The target is the molybdopterin synthase sulfur carrier subunit from Gammaproteobacteria.

Target sequence: MIKVVFFARVREQLGMDELALQAEFADVSSLRTHLAKRNDNWARVFADHNLLVAVNHEMASSATALTSGDEVAFFPPVTGG

Starting antibody Fv, with heavy (HC) and light (LC) chains each numbered sequentially: VH: QVQLVQSGAEVKKPGASVKVSCKGSGYTKKIYLIHWVRQAPGQRLEWIGEIYTIAGVPYYNQKFKGRVTLTVDISASTAYMELSSLRSEDTAVYYCARGIDFPFHRRDLAVWGQGTLVTVSS VL: DVVMTQSPLSLPVTPGEPASISCRSSQSALYSIGEQRLNWYLQKPGQSPQLLIYGASNRFSGVPDRFSGSGSGTDFTLKISRVEAEDVGVYYCMQITGALLTFGQGTKVEIK

In silico complex, binder last:
């Protein structure tokens, strides 16, 4: 199981703050592709190349490998002030 | 064992700003969601907002948007809440709090700072 | 806006007797199948709040089993099976809706 969490405006854009997924994913890129298929709004949010990701409390990238039990966080970059 | 230690009491005049600190152990390398909550004398608890510490990404209760700024200094393991344009109604004890790191209990506020009394009076 | 209403607001109790506190919300606390986003906190005199119950019915680590939570949707109850002197303070329910945390007015429990 992979646990996905959303922060800041990503929560508002998706209407959801967290999601548990039973499927397996090789990496963050494959997880993003899966999440984007949920509907057009989700596709738009996850197409944003500025969207940041963390895995198990550490900053990560689309290439970061995932295993069962991992927690993946998506959030926007910090804007000034 | 995680503890949150807040800065000391403050007395401010209307129109001023206050910045309260919340020092914790262990969130310099870990992603936490730090919440801020206040309590006016004899009143209910009121949520101000939260900050995702590793990226410094805040999210605010709409009531406080425009007057509150949440920040974090990862190297100092310290989160900050700054409230501007203070009014007498802002007199309250201000708390920082966090959830359990694992797994999805980030808003189940299990760890609280000791509170910081902010008094706004002329 | 989510409105959280607790009753009673003041609850004088005799040690050893049961106590019951009600929390009602203007919006359902149900997040997903089987997950109620409703918590209970106790604030003892002069202290910071402490977590008692999360997810409507799950006792937080170290909380005595005389505390129990129940309910779903918009109506929730905290019960103390046998009140002890150390249980005095103000009890708050809290609901998580999206990113917002909303507290009830509090219920002051005191020994009569």
């Amino acid at each position: 199981m992979i646990k996905v969490v959303f922060f800041a405006r990503v929560r508002e854009q998706l209407g959801m703050d967290e999601l548990a997924l039973q499927a397996e994913f090789a990496d963050v890129s494959s997880l993003r592709t899966h999440l984007a298929k949920r509907n057009d709004n989700w596709a738009r949010v996850f197409a944003d190349h500025n969207l940041l990701v963390a895995v198990n409390h550490e900053m990560a990238s689309s290439a970061t490998a995932l295993t069962s039990g991992d927690e993946v966080a998506f959030f926007p970059p910090v804007t000034g002030g | 064992q995680v503890q949150l230690v807040q800065s000391g009491a403050e007395v401010k005049k209307p129109g001023a700003s206050v910045k309260v600190s919340c020092k914790g152990s262990g969130y310099t390398k870990k992603i936490y969601l730090i919440h801020w909550v206040r309590q006016a004398p004899g009143q209910r608890l009121e949520w101000i907002g939260e900050i995702y510490t590793i990226a410094g990404v805040p999210y605010y209760n709409q009531k406080f948007k425009g007057r509150v700024t949440l920040t974090v200094d990862i190297s100092a393991s310290t989160a900050y809440m700054e409230l501007s344009s203070l009014r007498s109604e802002d007199t309250a004890v201000y708390y920082c709090a966090r959830g359990i790191d694992f797994p999805f209990h980030r808003r189940d506020l299990a760890v609280w700072g000791q509170g910081t009394l902010v008094t706004v009076s002329s | 806006d989510v409105v959280m209403t607790q009753s009673p607001l003041s609850l004088p109790v005799t040690p050893g007797e049961p106590a019951s506190i009600s929390c009602r919300s203007s919006q359902s606390a149900l997040y997903s199948i089987g997950e109620q986003r409703l918590n209970w906190y106790l604030q003892k005199p002069g202290q910071s709040p402490q977590l008692l119950i999360y997810g409507a019915s799950n006792r937080f680590s170290g909380v005595p089993d005389r505390f129990s939570g129940s309910g779903s949707g918009t109506d929730f109850t905290l019960k103390i099976s046998r009140v002890e002197a150390e249980d005095v303070g103000v009890y708050y329910c809290m609901q998580i809706t999206g990113a917002l945390l909303t507290f009830g007015q509090g219920t002051k429990v005191e020994i009569k």

All structures and binding outcomes here are computed, not measured.

## Trial 1: LC Arg37

Problem: What happens to binding if we change LC arginine 37 to valine?

Solution: Predicted binding gets weaker. The arginine forms salt bridges with target Asp17 and Glu18, which a short, uncharged valine cannot do. That loss is the likely cause, although the variant has no reliable modelled position.

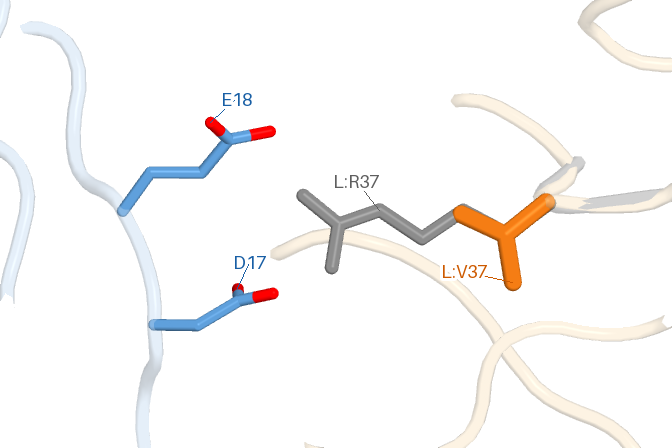
LC arginine 37 (gray) to valine (orange), overlaid on the earlier pose beside target Asp17 and Glu18 (blue). The close-ups each come from a single predicted structure, whose polar contacts are dashed; the text follows the consensus of the predictions, so the two can differ.

## Trial 2: HC Glu50 and Tyr59

Problem: Suppose we change both HC glutamate 50 and HC tyrosine 59 to isoleucine. How does binding respond?

Solution: It is predicted to weaken. HC Glu50 pairs with target Arg11, while HC Tyr59 rests on target Ala8 and hydrogen-bonds to target Glu12. Isoleucine can supply neither polar interaction, but the variant's placement is uncertain and neither mutation can be blamed alone.

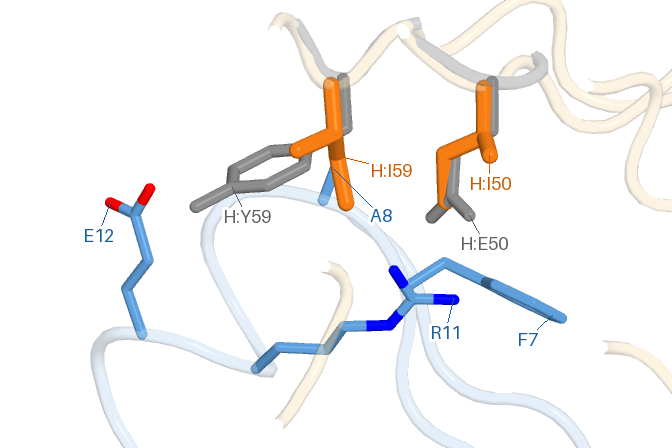
HC glutamate 50 and tyrosine 59 to isoleucine, overlaid on the earlier pose near target Ala8, Arg11 and Glu12.

## Trial 3: HC Glu50

Problem: True or false: HC glutamate 50 to glutamine boosts affinity.

Solution: False; predicted affinity goes down. Glutamine keeps roughly the same shape but lacks the charge for a salt bridge with target Arg11. No dependable pose emerges, yet so conservative a mutation suggests that the charge itself matters.

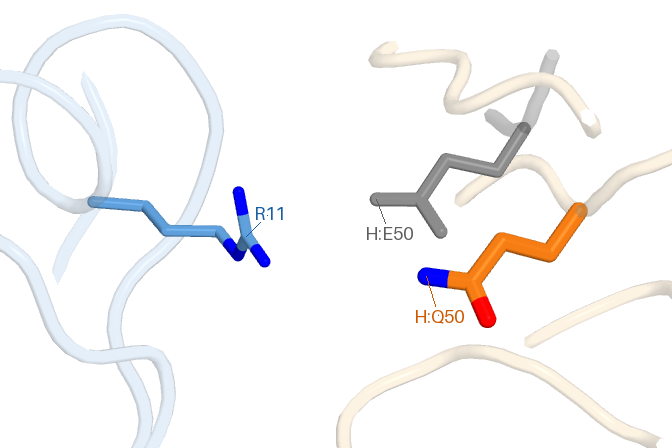
HC glutamate 50 to glutamine, beside target Arg11.

## Trial 4: HC Tyr52 and Arg106

Problem: Are HC tyrosine 52 to tryptophan and HC arginine 106 to tryptophan, together, positive, negative or null for affinity?

Solution: Negative, by prediction. HC Tyr52 lies against target Phe7 and Phe75; HC Arg106 touches target Val5 and pairs with target Glu71. Added bulk or the missing charge could be responsible, but the new contacts are unresolved.

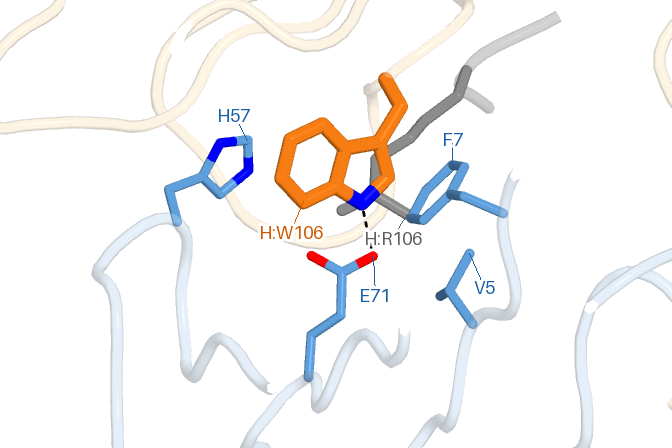
HC arginine 106 to tryptophan, with target Val5, Phe7, His57 and Glu71.

## Trial 5: HC Leu33 and LC Arg37

Problem: What happens if we combine HC leucine 33 to phenylalanine with LC arginine 37 to tyrosine?

Solution: Computed binding weakens, and the complex cannot be modelled with confidence. Phenylalanine may crowd target Phe7, which the leucine contacts. Tyrosine, like valine earlier, removes the charge facing target Asp17 and Glu18, which might be explanation enough.

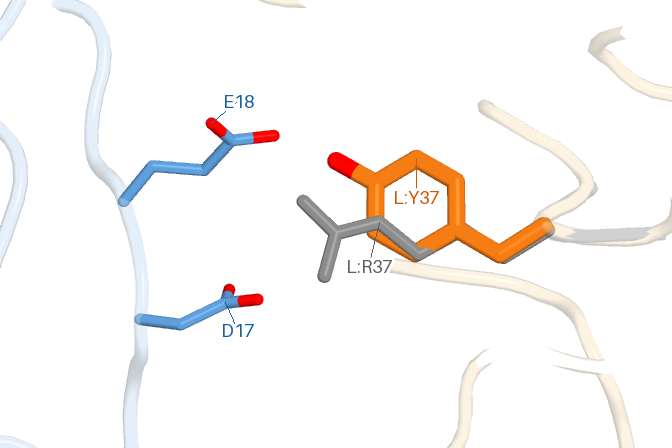
LC arginine 37 to tyrosine, overlaid on the earlier pose beside target Asp17 and Glu18.

## Trial 6: HC Ile31

Problem: Suppose we introduce HC isoleucine 31 to lysine. What happens to binding?

Solution: Little change is predicted. Lysine still touches target His57, but gives up isoleucine's backbone hydrogen bond to it and the contact with target Glu58. Those interactions appear dispensable here. The starting design remains the current lead.

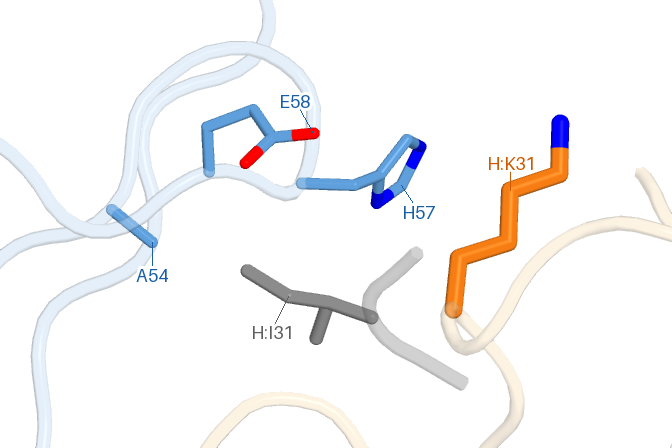
HC isoleucine 31 to lysine, near target His57 and Glu58.

## Trial 7: HC Ile54

Problem: True or false: HC isoleucine 54 to leucine raises affinity.

Solution: True, predicted affinity goes up. Isoleucine contacts target Met59, whereas leucine settles against target His57 and Glu58. Moving the branch point farther from the backbone may fit this loop better. The variant becomes the current lead.

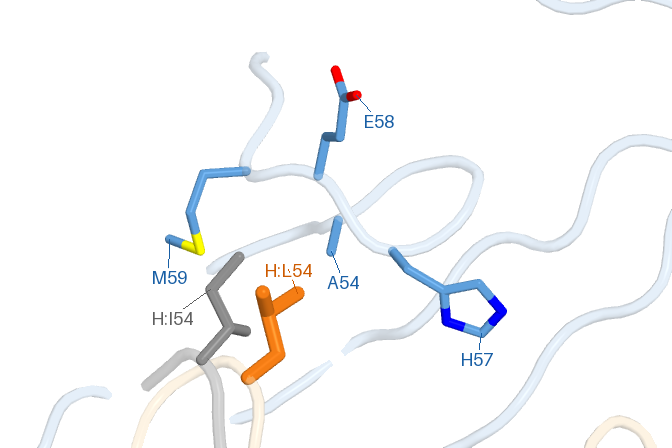
HC isoleucine 54 to leucine, with target His57, Glu58 and Met59.

## Trial 8: HC Val57

Problem: How would you rate HC valine 57 to phenylalanine: positive, negative or null?

Solution: Negative for predicted affinity. Valine nestles among target Phe75, Pro76 and Val78. An aromatic ring is also hydrophobic but may be too large for this spot, though there is no trustworthy pose to confirm it.

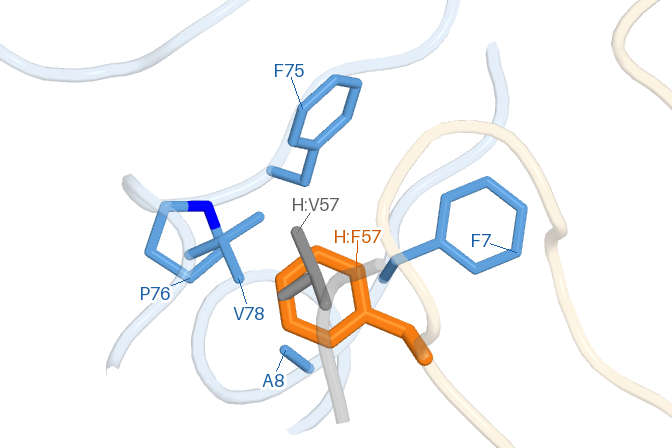
HC valine 57 to phenylalanine, near target Phe75, Pro76 and Val78.

## Trial 9: LC Gly98

Problem: What happens to binding if we go with LC glycine 98 to asparagine?

Solution: It is predicted to improve greatly. The backbone hydrogen bond to target Arg11 persists, and the new amide adds another to that residue's backbone, plausibly anchoring the binder loop. Elsewhere, HC Tyr59, Phe102 and Pro103 gain contacts with target Arg11, Phe7 and Lys3, respectively. The mutation joins the current lead.

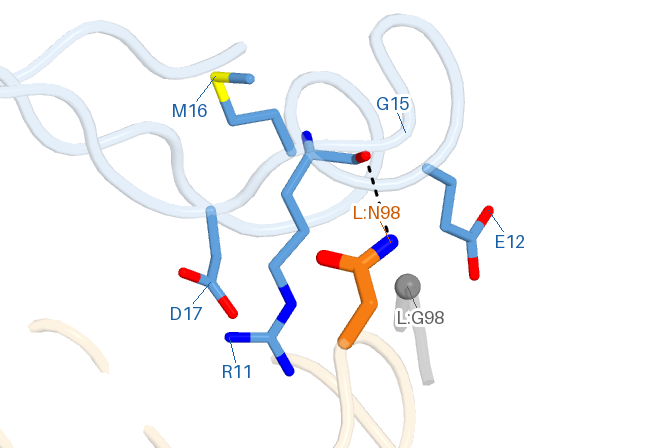
LC glycine 98 to asparagine, with target Arg11, Glu12 and Gly15.

## Trial 10: HC Leu54

Problem: Suppose we change HC leucine 54 to glycine. What becomes of binding?

Solution: It is expected to weaken sharply. In the current lead, leucine covers target His57, Glu58 and Met59; glycine only grazes the methionine. HC Phe102 and Pro103 also lose contacts, suggesting that the leucine steadies more than its own patch.

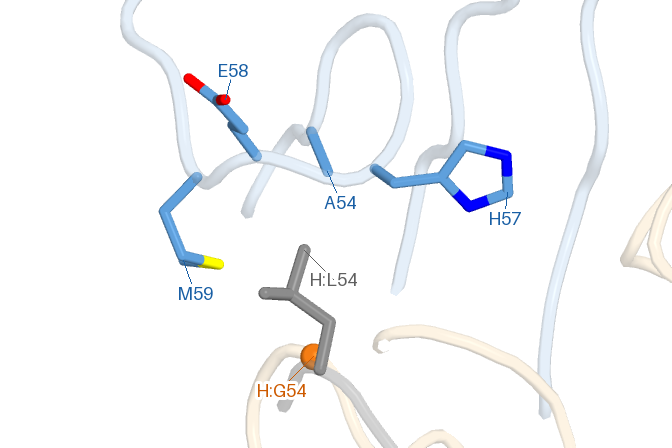
HC leucine 54 to glycine, beside target His57, Glu58 and Met59.

## Trial 11: HC Arg106 and LC Ile33

Problem: True or false: HC arginine 106 to histidine plus LC isoleucine 33 to asparagine boosts affinity.

Solution: True, computed affinity rises. Histidine keeps the contact with target Val5 but surrenders the arginine's salt bridges, by now with target Asp17 and Glu18. LC Asn33 just brushes target Glu18, where isoleucine has no steady contact.

HC Phe102 and Pro103 lose some packing, but HC Tyr32 gains contact with target Phe7 and a hydrogen bond to target Glu71, and the HC His105 backbone bonds to target Glu18. This rearrangement may outweigh the losses. Both mutations enter the current lead, and neither can be credited alone.

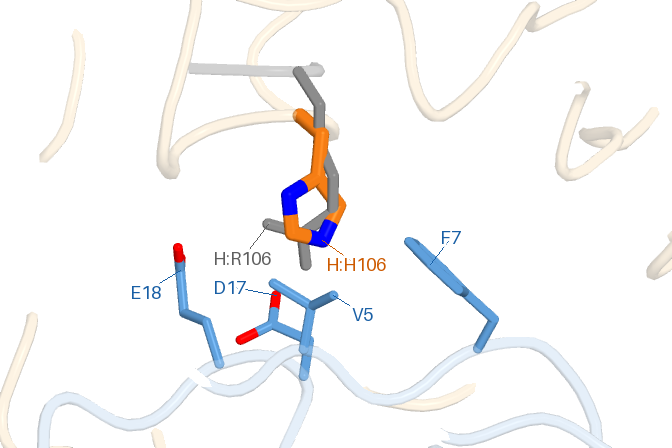
HC arginine 106 to histidine, with target Val5, Phe7, Asp17 and Glu18.

## Trial 12: HC Tyr32 and Leu54

Problem: Is HC tyrosine 32 to asparagine, combined with HC leucine 54 to lysine, positive, negative or null?

Solution: Strongly negative for modelled affinity. Both new residues hydrogen-bond to target His57, and lysine forms a salt bridge with target Glu58. However, these positions stop packing against target Val5 and Met59, and HC Pro103 and Phe104 leave target Lys3. The added polar bonds apparently cannot repay the lost packing, though each mutation's share is unknown.

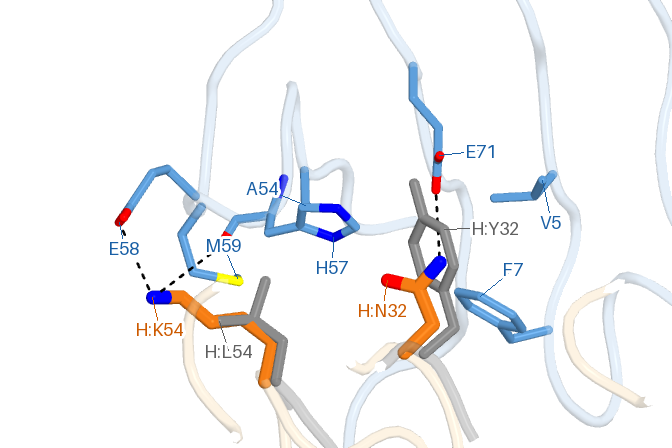
HC tyrosine 32 to asparagine and leucine 54 to lysine, with target Val5, His57, Glu58 and Met59.

## Trial 13: LC Tyr31

Problem: What happens if we choose LC tyrosine 31 to lysine?

Solution: Predicted binding gets weaker. Lysine gains salt bridges with target Asp17 and Glu18 but loses tyrosine's packing on target Met16 and Asp17 and its hydrogen bond to the latter's backbone. LC Ser32 also releases target Gly15. Charged groups pay to shed water, so the bridges may be worth less than what they replace.

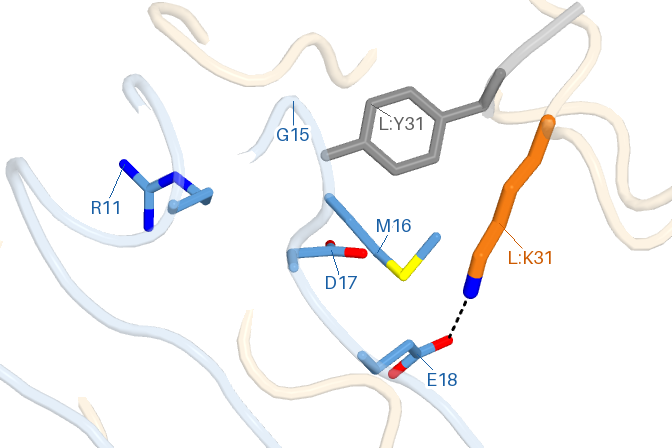
LC tyrosine 31 to lysine, near target Met16, Asp17 and Glu18.

## Trial 14: HC His106

Problem: Suppose we introduce HC histidine 106 to tryptophan. How does binding fare?

Solution: It is predicted to weaken. Both rings touch target Val5, so the local contacts do not explain it. The larger ring may shift its neighbours: LC Tyr31 rearranges, gaining hydrogen bonds, while HC His105 and LC Ser32 lose theirs to target Glu18 and Gly15.

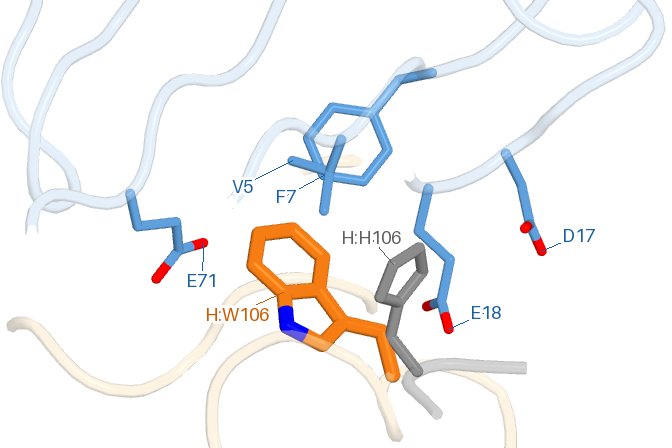
HC histidine 106 to tryptophan, with target Val5, Asp17 and Glu18.

## Trial 15: HC Tyr52 and Phe104

Problem: True or false: HC tyrosine 52 to leucine with HC phenylalanine 104 to proline increases affinity.

Solution: False; predicted affinity falls. Leucine preserves the contacts with target Phe7 and Phe75. The phenylalanine, however, spans target Lys3, Val5, Glu18, Leu19 and Ala20, while proline merely skims target Lys3 and Glu18. Neighbouring HC His105 and His106 lose contacts too. Proline seems the likelier cause, but it is not tested alone.

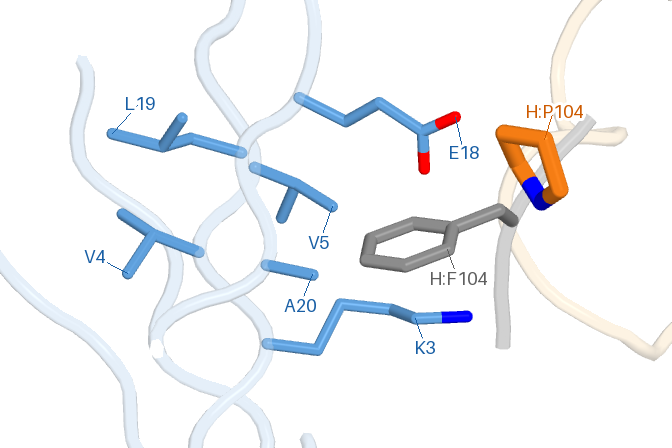
HC phenylalanine 104 to proline, with target Lys3, Val5, Glu18, Leu19 and Ala20.

## What this target wants

The best design carries HC isoleucine 54 to leucine, HC arginine 106 to histidine, LC isoleucine 33 to asparagine and LC glycine 98 to asparagine. Its predicted binding is far better than the starting design's.

Final sequence: VH: QVQLVQSGAEVKKPGASVKVSCKGSGYTKKIYLIHWVRQAPGQRLEWIGEIYTLAGVPYYNQKFKGRVTLTVDISASTAYMELSSLRSEDTAVYYCARGIDFPFHHRDLAVWGQGTLVTVSS VL: DVVMTQSPLSLPVTPGEPASISCRSSQSALYSNGEQRLNWYLQKPGQSPQLLIYGASNRFSGVPDRFSGSGSGTDFTLKISRVEAEDVGVYYCMQITNALLTFGQGTKVEIK

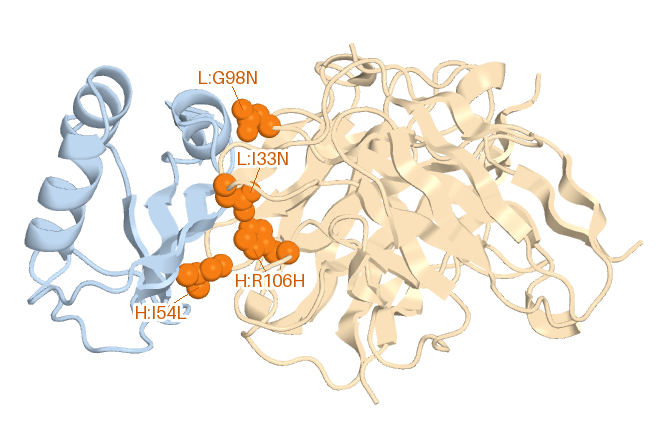
The final complex, with the target pale blue, the binder pale orange and side chains that differ from the start as orange spheres.

The predictions favor aromatic side chains at HC 32, 52 and 104 over the target's strands, around Val5, Phe7 and Phe75, although that evidence comes from paired mutations. They also favor moderate size nearby: HC Leu54 on the target's His57 to Met59 loop, HC Val57 by target Pro76 and Val78, and HC His106 by target Val5.

Among polar contacts, they favor a negative charge at HC 50 facing target Arg11, a positive one at LC 37 facing target Asp17 and Glu18, an asparagine at LC 98 near target Arg11, and a tyrosine at LC 31 along target Met16 and Asp17. They disfavor neutralizing those two charges, putting bulkier rings at HC 57 or 106, stripping the side chain from HC 54, and trading broad packing for a new salt bridge.